The target is the DUF6933 domain-containing protein from Bacteroidota.

Target sequence: MSTPIHTSKKLEKLVKRLIVADHNYEHGMLGKWNATIFYVDRKKCWLISNARTQYNVILPDITSKDLKNIDNIFCETLYGQLLYDGIITDFDKLCNIIGNLIFLPTDNDRKTTGFQNHRIADLEWWKHEFGSLENMPFKDLTNRLNYSPIHIGESHKMSDYTDAIKEMKKLLN
Starting binder, the first template: DEALKKFVKKLLKLLKKYKKELKSDGDSPEVYKKFWEEIQEVLKEFDKSNDGDDDDYYFAEKVLNIIWKLFNRIIVKKD

The predicted pose of the binder on its target:
């Protein structure tokens, strides 16, 4: 199993050696994610969002040394965030579903990247209020992002608004 | 118009209620869950009373986003 991660142009530049050409791969149960970066204290933090559910994972302070372990860092952080958000899962099962990360160039998914831009605006606000990377409670902040109302589907009905936690729970069941 | 006015009033009332709860009890996933669940009931109510006017849906979405943005930016620092 592999998990495709489509990178923003900003992130692509940082992980260029990991980027592969678009090719055949087995899609994992969770589908593709989009990843981009934001900065706290000049340190690179990754925002990774699931395109089906809009569920968010934040990887704080990712350096070039972390890249050789990025698959494990992602799976451990996703697992911790899922449990914090009230989604019960098994670590080994989750990591088997995720498998290896495949880094890809941008797929121009305007819906997912549009949500990410709004999420980064909230993170920039919180960065200023908390003052430093060490003071930012990323599990709490990511939980706030994952409860944010999202509209999935084509209807204009307000009752069709949902959240990423609800959608991720459906996907993992 | 009346549906939209009621919608806005109800969302502002919820924001005030849960802003208080967040500040007094601290930040928690349960406060966010309860707030969102009550908002969803208001969204259902709006859909039942609104006659499908596209302008009213547009404004309702704007109000929802503003209400959530304001709530999301309440900082409760833990000791």
């Amino acid at each position: 199993m592999s998990t495709p991660i489509h990178t923003s142009k900003k992130l692509e530049k940082l992980v260029k050696r990991l980027i592969v050409a678009d090719h055949n791969y087995e899609h994992g149960m969770l589908g593709k994610w989009n990843a981009t970066i934001f900065y706290v204290d000049r340190k690179k933090c990754w925002l990774i969002s699931n395109a089906r559910t809009q569920y968010n994972v934040i990887l704080p302070d990712i350096t070039s040394k972390d890249l050789k372990n990025i698959d494990n860092i992602f799976c451990e952080t996703l697992y911790g965030q899922l449990l914090y958000d009230g989604i019960i899962t098994d670590f080994d099962k989750l990591c088997n579903i995720i498998g290896n990360l495949i880094f890809l160039p941008t797929d121009n998914d305007r819906k997912t990247t549009g949500f990410q831009n709004h999420r980064i605006a909230d993170l920039e606000w919180w960065k200023h209020e908390f003052g430093s990377l060490e003071n930012m409670p990323f599990k709490d902040l990511t939980n706030r992002l994952n409860y944010s109302p999202i509209h999935i589907g084509e209807s204009h009905k307000m009752s069709d608004y949902t959240d990423a936690i609800k959608e991720m729970k459906k996907l993992l069941n | 118009d009346e549906a939209l006015k009621k919608f806005v009033k109800k969302l502002l009332k919820l924001l005030k209620k849960y802003k208080k709860e967040l500040k007094s009890d601290g930040d928690s996933p349960e406060v966010y869950k309860k707030f969102w669940e009550e908002i969803q009931e208001v969204l259902k109510e709006f859909d039942k009373s609104n006659d499908g006017d596209d302008d009213d849906y547009y404004f309702a979405e704007k109000v929802l986003n503003i209400i959530w943005k304001l709530f999301n930016r309440i900082i409760v620092k833990k000791d």

All structures and binding effects described here are computed predictions; none has been measured.

In the first trial, what the p.Trp36Tyr/p.Phe46Trp variant does to predicted binding, relative to the template, is reduce it. Both positions are on helix 2. Trp36 lies against the target's Pro149, Tyr161, Thr162 and Asp163 and hydrogen-bonds to Asp163. Tyr36 keeps that bond but loses Pro149 and Tyr161, touching Tyr147 instead. Residue 46 sits on target Met158 with either side chain. A likely reason is that the smaller ring at 36 covers less of the surface, though the two swaps are not separated. The template stays as it was.

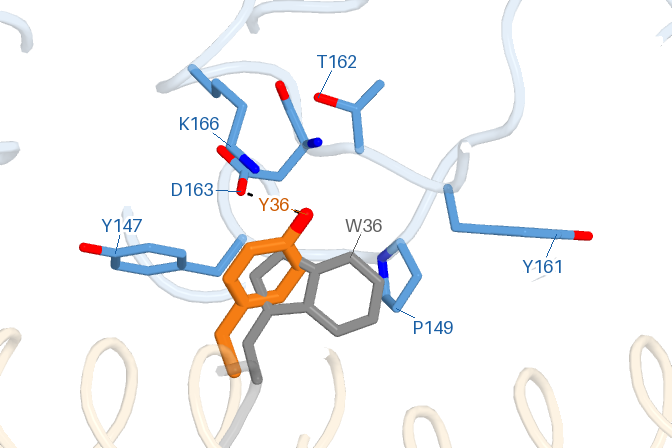
Close-up of p.Trp36Tyr, with the old side chain in gray, the new one in orange and target residues including Tyr161, Thr162 and Asp163 in blue. These views use one predicted model apiece and draw its polar contacts as dashes; the text follows the consensus of the predictions, so the two can differ.

The next trial moves to helix 3. Carrying p.Asp54Lys/p.Tyr57Phe, the binder forms an interaction with the target that is predicted to be stronger than the template's. Asp54 has no steady contact, while Lys54 rests against target His156. Tyr57 touches His156 and Met158; Phe57 reaches His151 and Lys157 as well. The binder's Asp27 loses its salt bridge to target Arg144, but also its unfavorable closeness to Asp140. The gain may come from a ring without a hydroxyl fitting this partly greasy patch, but the pair can't be split. Both swaps are carried forward into the new template.

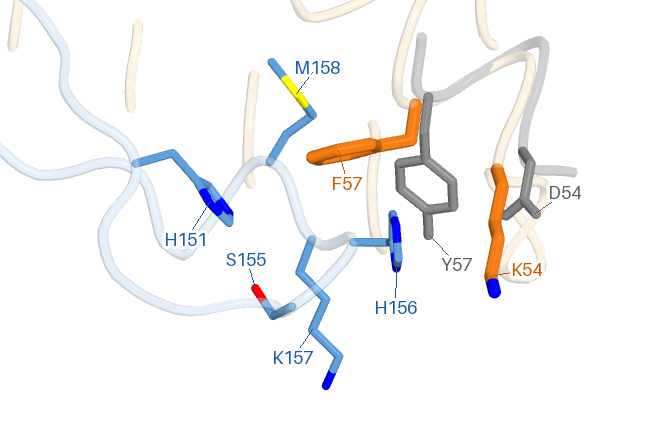
Close-up of p.Tyr57Phe and p.Asp54Lys, with target residues including His151, His156, Lys157 and Met158.

According to the structural model, p.Phe46Asn/p.Glu61Leu sharply decreases predicted binding to the target. Phe46, on helix 2, covers target Met158, and Asn46 hardly reaches it. Glu61, on helix 3, hydrogen-bonds to target Tyr161 and lies against it; Leu61 keeps only the second role. The probable reason is that a small polar group is a poor partner for Met158, with the lost hydrogen bond perhaps adding to the damage. The template is unchanged.

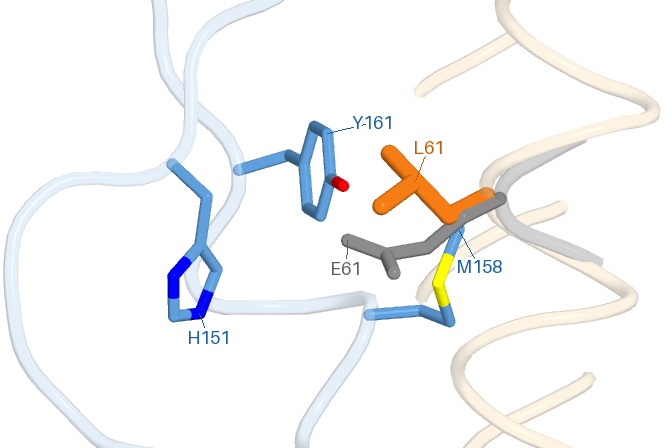
Close-up of p.Glu61Leu, with target residues His151, Met158 and Tyr161.

p.Asp47Glu/p.Phe57Trp on the binder: predicted binding far down vs. the template. Asp47, on helix 2, is held by hydrogen bonds to Ser159 and to the backbone of Met158 and Ser159, and also touches Lys157. Glu47 keeps the Ser159 bonds but loses the rest. Trp57, on helix 3, no longer touches His151 or Lys157. Both side chains are longer or bulkier than those they replace, so poorer fit is a reasonable inference, with the blame unassigned. Neither swap is kept.

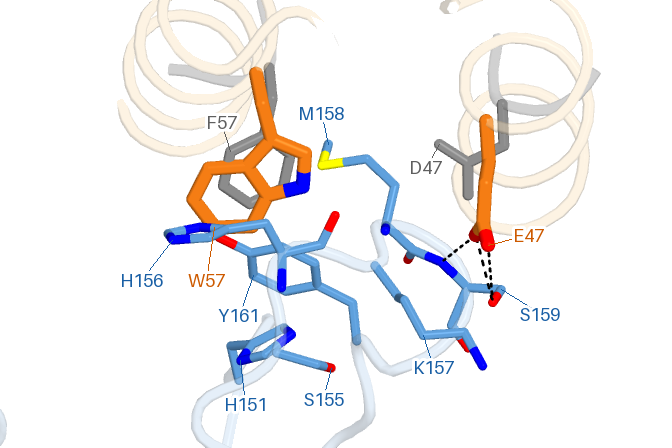
Close-up of p.Phe57Trp and p.Asp47Glu, with target residues including His156, Lys157, Met158 and Ser159.

The p.Leu43Phe/p.Asn72Ser mutation spares predicted affinity for the target, which comes out about the same. On helix 2, Phe43 covers target Met158 and Tyr161 just as Leu43 does. On helix 3, Ser72 gives up the side-chain hydrogen bond to Asp122 and the contact with Trp126, but its backbone still bonds to Trp126 and now to Arg144. Those backbone bonds may be what cushions the loss. The template stays.

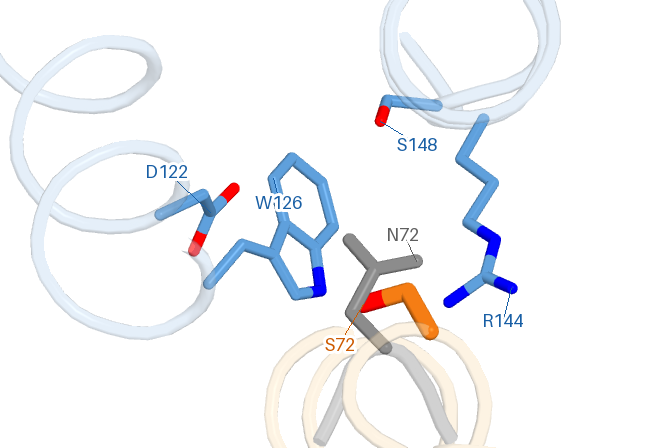
Close-up of p.Asn72Ser, with target residues Asp122, Trp126, Arg144 and Ser148.

Here's the takeaway for p.Ser28Thr/p.Ile67Thr: predicted binding holds steady. Ser28, at the start of helix 2, hydrogen-bonds to target Asp140 and Arg144, whereas Thr28 only grazes them. Residue 67, on helix 3, has no steady target contact before or after. The flat result suggests that the Ser28 bonds contribute little. Neither swap is adopted.

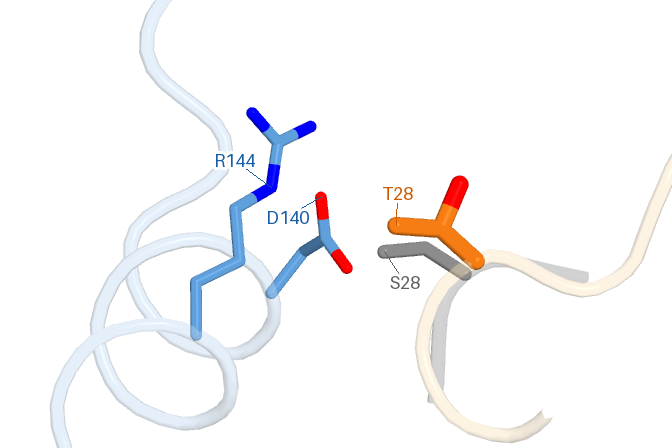
Close-up of p.Ser28Thr, with target residues Asp140 and Arg144.

What the p.Ser28His/p.Asp47Met variant does to predicted binding, relative to the template, is reduce it by a large margin. His28 still hydrogen-bonds to target Asp140 but loses Arg144. Met47 touches Met158 and drops every hydrogen bond that Asp47 makes there, along with the contacts to Lys157 and Ser159. Removing a charged, polar group from this hydrogen-bonding site is the likelier cause, though His28 may contribute. The template holds.

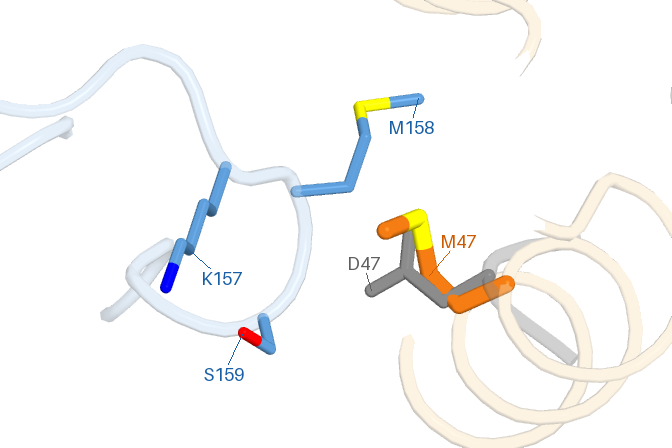
Close-up of p.Asp47Met, with target residues Lys157, Met158 and Ser159.

Carrying p.Pro29Gln/p.Leu64Ile, the binder forms an interaction with the target that is predicted to match the template's. Gln29, on helix 2, stays against target Tyr84 and Asn143 and adds a hydrogen bond to the backbone of Tyr84. Ile64, on helix 3, covers the same Pro149, Met158 and Tyr161 as Leu64. Leucine and isoleucine are alike in size and greasiness, which fits the flat result. The extra bond brings no visible gain, and the template remains.

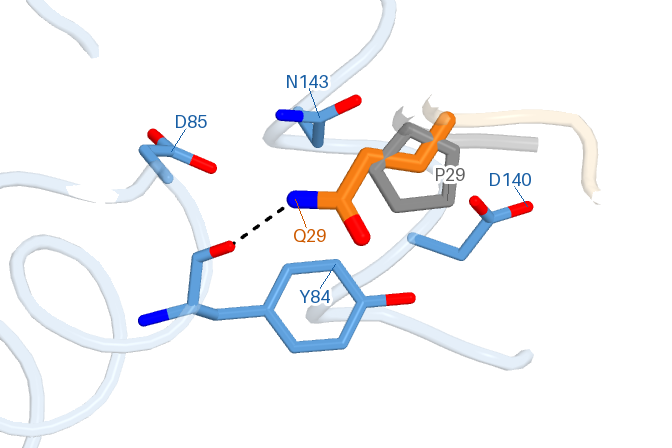
Close-up of p.Pro29Gln, with target residues Tyr84, Asp85, Asp140 and Asn143.

According to the structural model, p.Asp47Glu/p.Leu64Asn strongly decreases predicted binding to the target. The variant's pose is too uncertain to read new contacts from. What is at stake is clear from the template: Asp47's hydrogen bonds around Met158 and Ser159, and Leu64's cover over Pro149, Met158 and Tyr161. Placing polar Asn among those greasy surfaces plausibly hurts, but Glu47 may share the blame. Both are dropped.

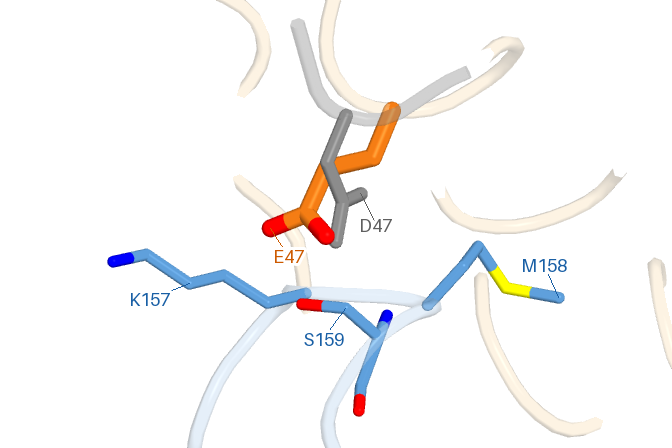
Close-up of p.Asp47Glu, laid onto the earlier design's pose, with target residues Lys157, Met158 and Ser159.

p.Tyr32Phe/p.Lys54Asp on the binder: predicted binding flat vs. the template. Phe32, on helix 2, lies against target Arg144 and Tyr147 just as Tyr32 does. Asp54, on helix 3, still touches His156 and now hydrogen-bonds to it. The aromatic ring at 32 seems to matter more than its hydroxyl, and residue 54 tolerates either charge. The template keeps Tyr32 and Lys54.

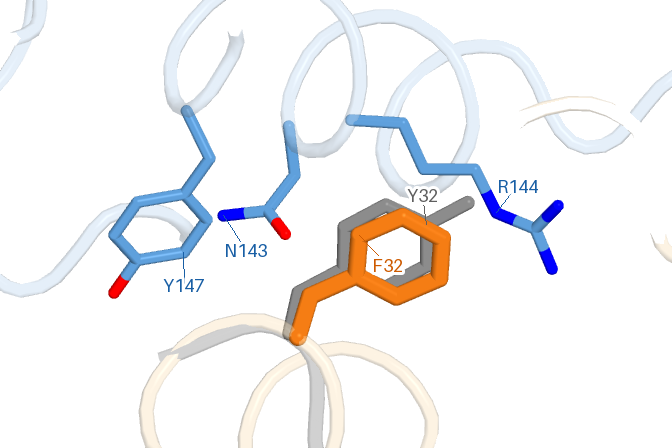
Close-up of p.Tyr32Phe, with target residues Asn143, Arg144 and Tyr147.

The p.Asp47Met/p.Arg73Ile mutation severely compromises predicted affinity for the target. Again the pose can't be trusted for contacts. In the template, Asp47 bonds around target Met158 and Ser159, while Arg73, on helix 3, forms a salt bridge with Asp122 and lies against Trp125. Both swaps replace a charged side chain with one that can't make such bonds, a plausible reason for the drop. Their shares remain unknown, and the template stands.

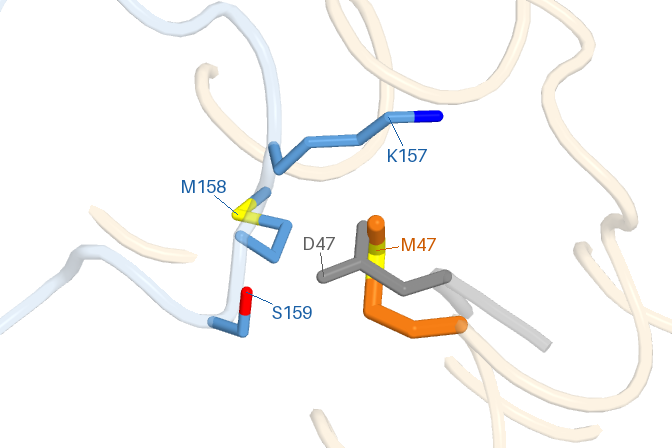
Close-up of p.Asp47Met, with target residues Lys157, Met158 and Ser159.

Here's the takeaway for p.Pro29Ala/p.Ile75Pro: predicted binding improves. Pro29 sits against target Tyr84 and Asn143, and the smaller Ala29 only grazes that area. Ile75, in the loop after helix 3, touches Glu129 and Phe130, while Pro75 makes just a faint contact with Glu129. The neighboring Val76 gains a backbone hydrogen bond to Glu129. Contacts mostly shrink, so they don't really explain the gain, nor show which swap brings it. Both enter the new template.

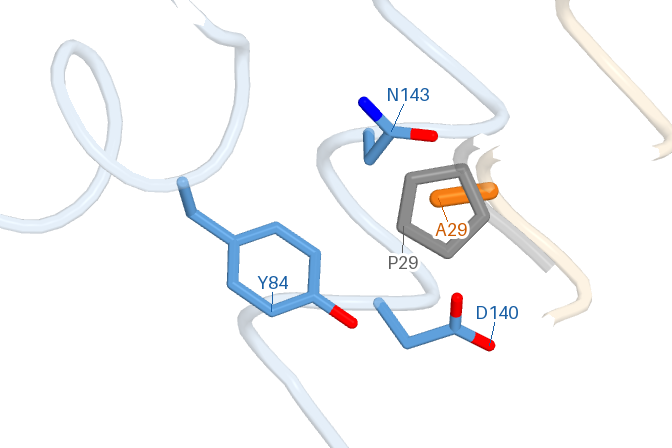
Close-up of p.Pro29Ala, with target residues Tyr84, Asp140 and Asn143.

What the p.Tyr58Ser/p.Glu61Arg variant does to predicted binding, relative to the template, is essentially nothing. Both residues are on helix 3. Tyr58 touches and hydrogen-bonds to target His156, and Ser58 loses both contacts. Arg61 still hydrogen-bonds to Tyr161 and lies against it, as Glu61 does, so a long polar side chain of either charge seems to serve there. The template is kept.

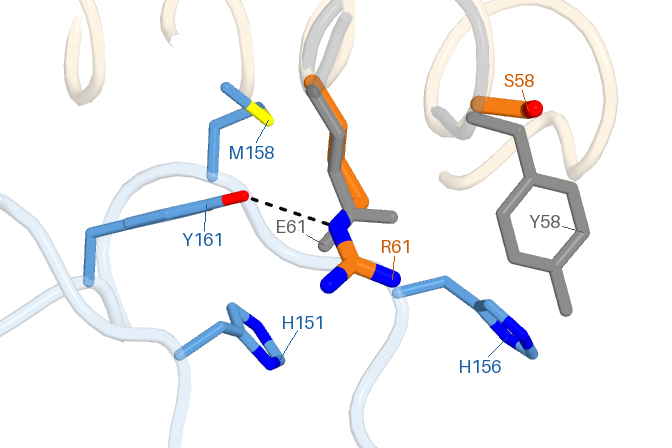
Close-up of p.Glu61Arg and p.Tyr58Ser, with target residues His151, His156, Met158 and Tyr161.

Carrying p.Tyr32Asp/p.Asp47Glu, the binder forms an interaction with the target that is predicted to be weaker than the template's. Asp32 gains a salt bridge to target Arg144 but loses Tyr147. Glu47 keeps a hydrogen bond to the backbone of Met158 and loses those to Ser159. Elsewhere, Arg73's salt bridge to Asp122 disappears. The new charge pair evidently doesn't make up for the losses, whichever swap causes them. The template is unchanged.

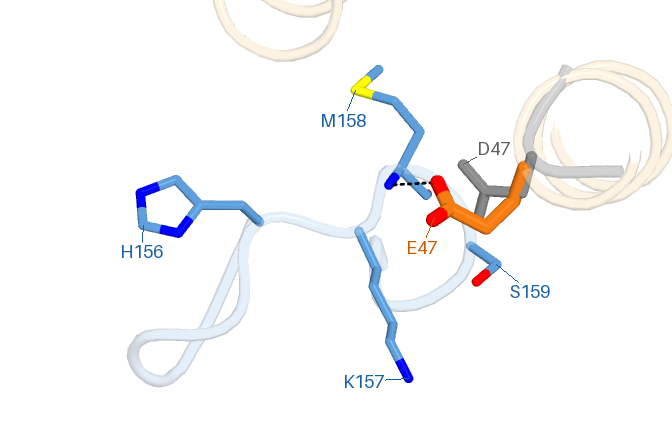
Close-up of p.Asp47Glu, with target residues His156, Lys157, Met158 and Ser159.

According to the structural model, p.Asp47Tyr/p.Lys77Gln greatly decreases predicted binding to the target. Tyr47 still touches Lys157 and Met158 but makes none of Asp47's hydrogen bonds, and nearby Phe46 and Phe57 lose contacts too. Residue 77, in the end loop, has little contact either way. The bulky ring probably disturbs its neighbors, making it the likelier culprit. The template stays.

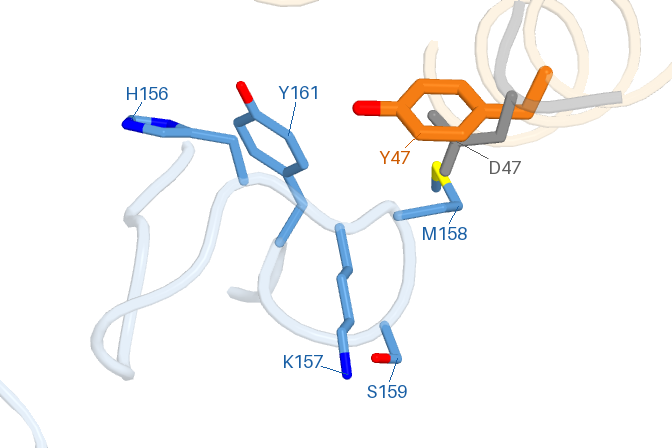
Close-up of p.Asp47Tyr, with target residues including Lys157, Met158, Ser159 and Tyr161.

p.Trp68Gln/p.Asn72Val on the binder: predicted binding far down vs. the template. Both are on helix 3. Gln68 keeps Trp68's hydrogen bond to target Ser148 but loses Tyr147. Val72 gives up the side-chain hydrogen bond to Asp122 and the contact with Trp126, though its backbone still bonds to Trp126. Losing the broad ring at 68 is a plausible main cause, but not an isolated one. Neither swap is kept.

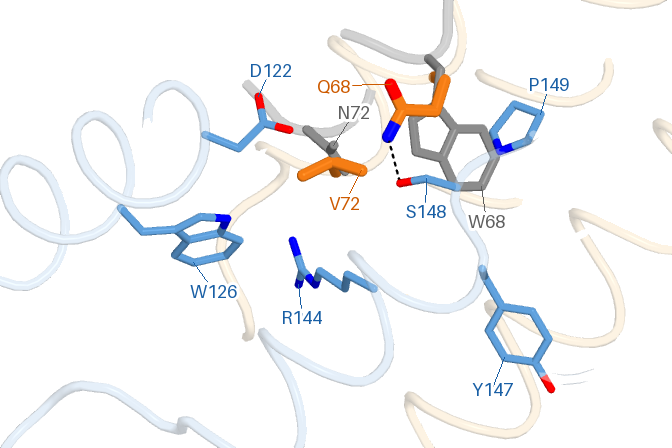
Close-up of p.Asn72Val and p.Trp68Gln, with target residues including Asp122, Trp126, Tyr147 and Ser148.

The p.Trp36Phe/p.Glu61Ile mutation compromises predicted affinity for the target. Phe36 still touches Pro149, Thr162 and Asp163, but loses Tyr161 and the hydrogen bond to Asp163. Ile61 lies against Met158 and Tyr161 without Glu61's hydrogen bond. Less surface and fewer polar bonds fit the decline, with the two swaps unresolved. The template remains.

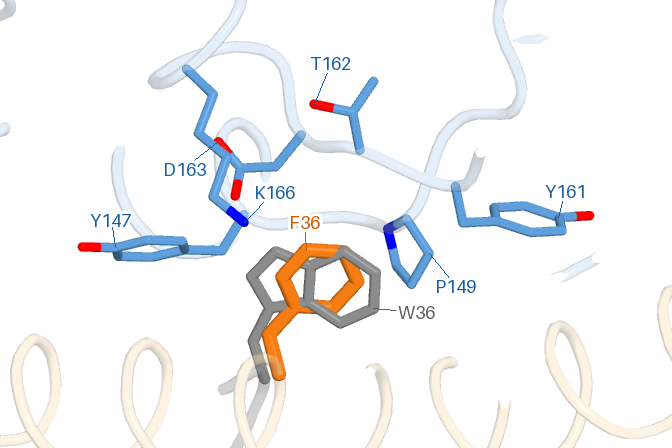
Close-up of p.Trp36Phe, with target residues including Pro149, Tyr161, Thr162 and Asp163.

The best design overall is therefore the starting binder with p.Pro29Ala, p.Asp54Lys, p.Tyr57Phe and p.Ile75Pro, and it is predicted to bind better than the start.

Best design: DEALKKFVKKLLKLLKKYKKELKSDGDSAEVYKKFWEEIQEVLKEFDKSNDGDKDDFYFAEKVLNIIWKLFNRIPVKKD

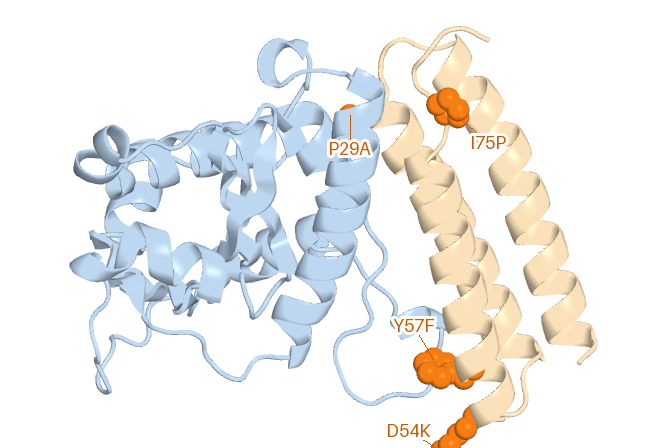
The whole final complex, with the target in pale blue, the binder in pale orange and the side chains that differ from the start as orange spheres.

What this target wants, as far as the predictions go, is a greasy, aromatic surface around Met158, Pro149 and Tyr161, pinned by a few well-placed polar groups. They favor Asp at 47 most consistently: Glu, Met and Tyr all score worse there, though always alongside another swap. They also favor Trp at 36, since both smaller rings accompany a loss, and Phe at 46, where Asn and Trp do. At 57, Phe looks better than Tyr or Trp. Position 64 accepts Leu or Ile, and 43 accepts Leu or Phe, while Asn at 64 is best avoided.

On the helix 3 side, keeping Trp68 and Arg73 is the cautious choice, as each was replaced only once, in a pair that fell sharply. Asn72 can apparently become Ser, but Val is doubtful. Position 61 seems to want a long polar side chain, Glu or Arg, rather than a greasy one. Position 32 takes Tyr or Phe, with Asp doubtful. Residues 28, 54 and 58 look more forgiving, although His at 28 is untested apart from a damaging partner. Ala29 and Pro75 are favored as a pair, for reasons the contacts leave open.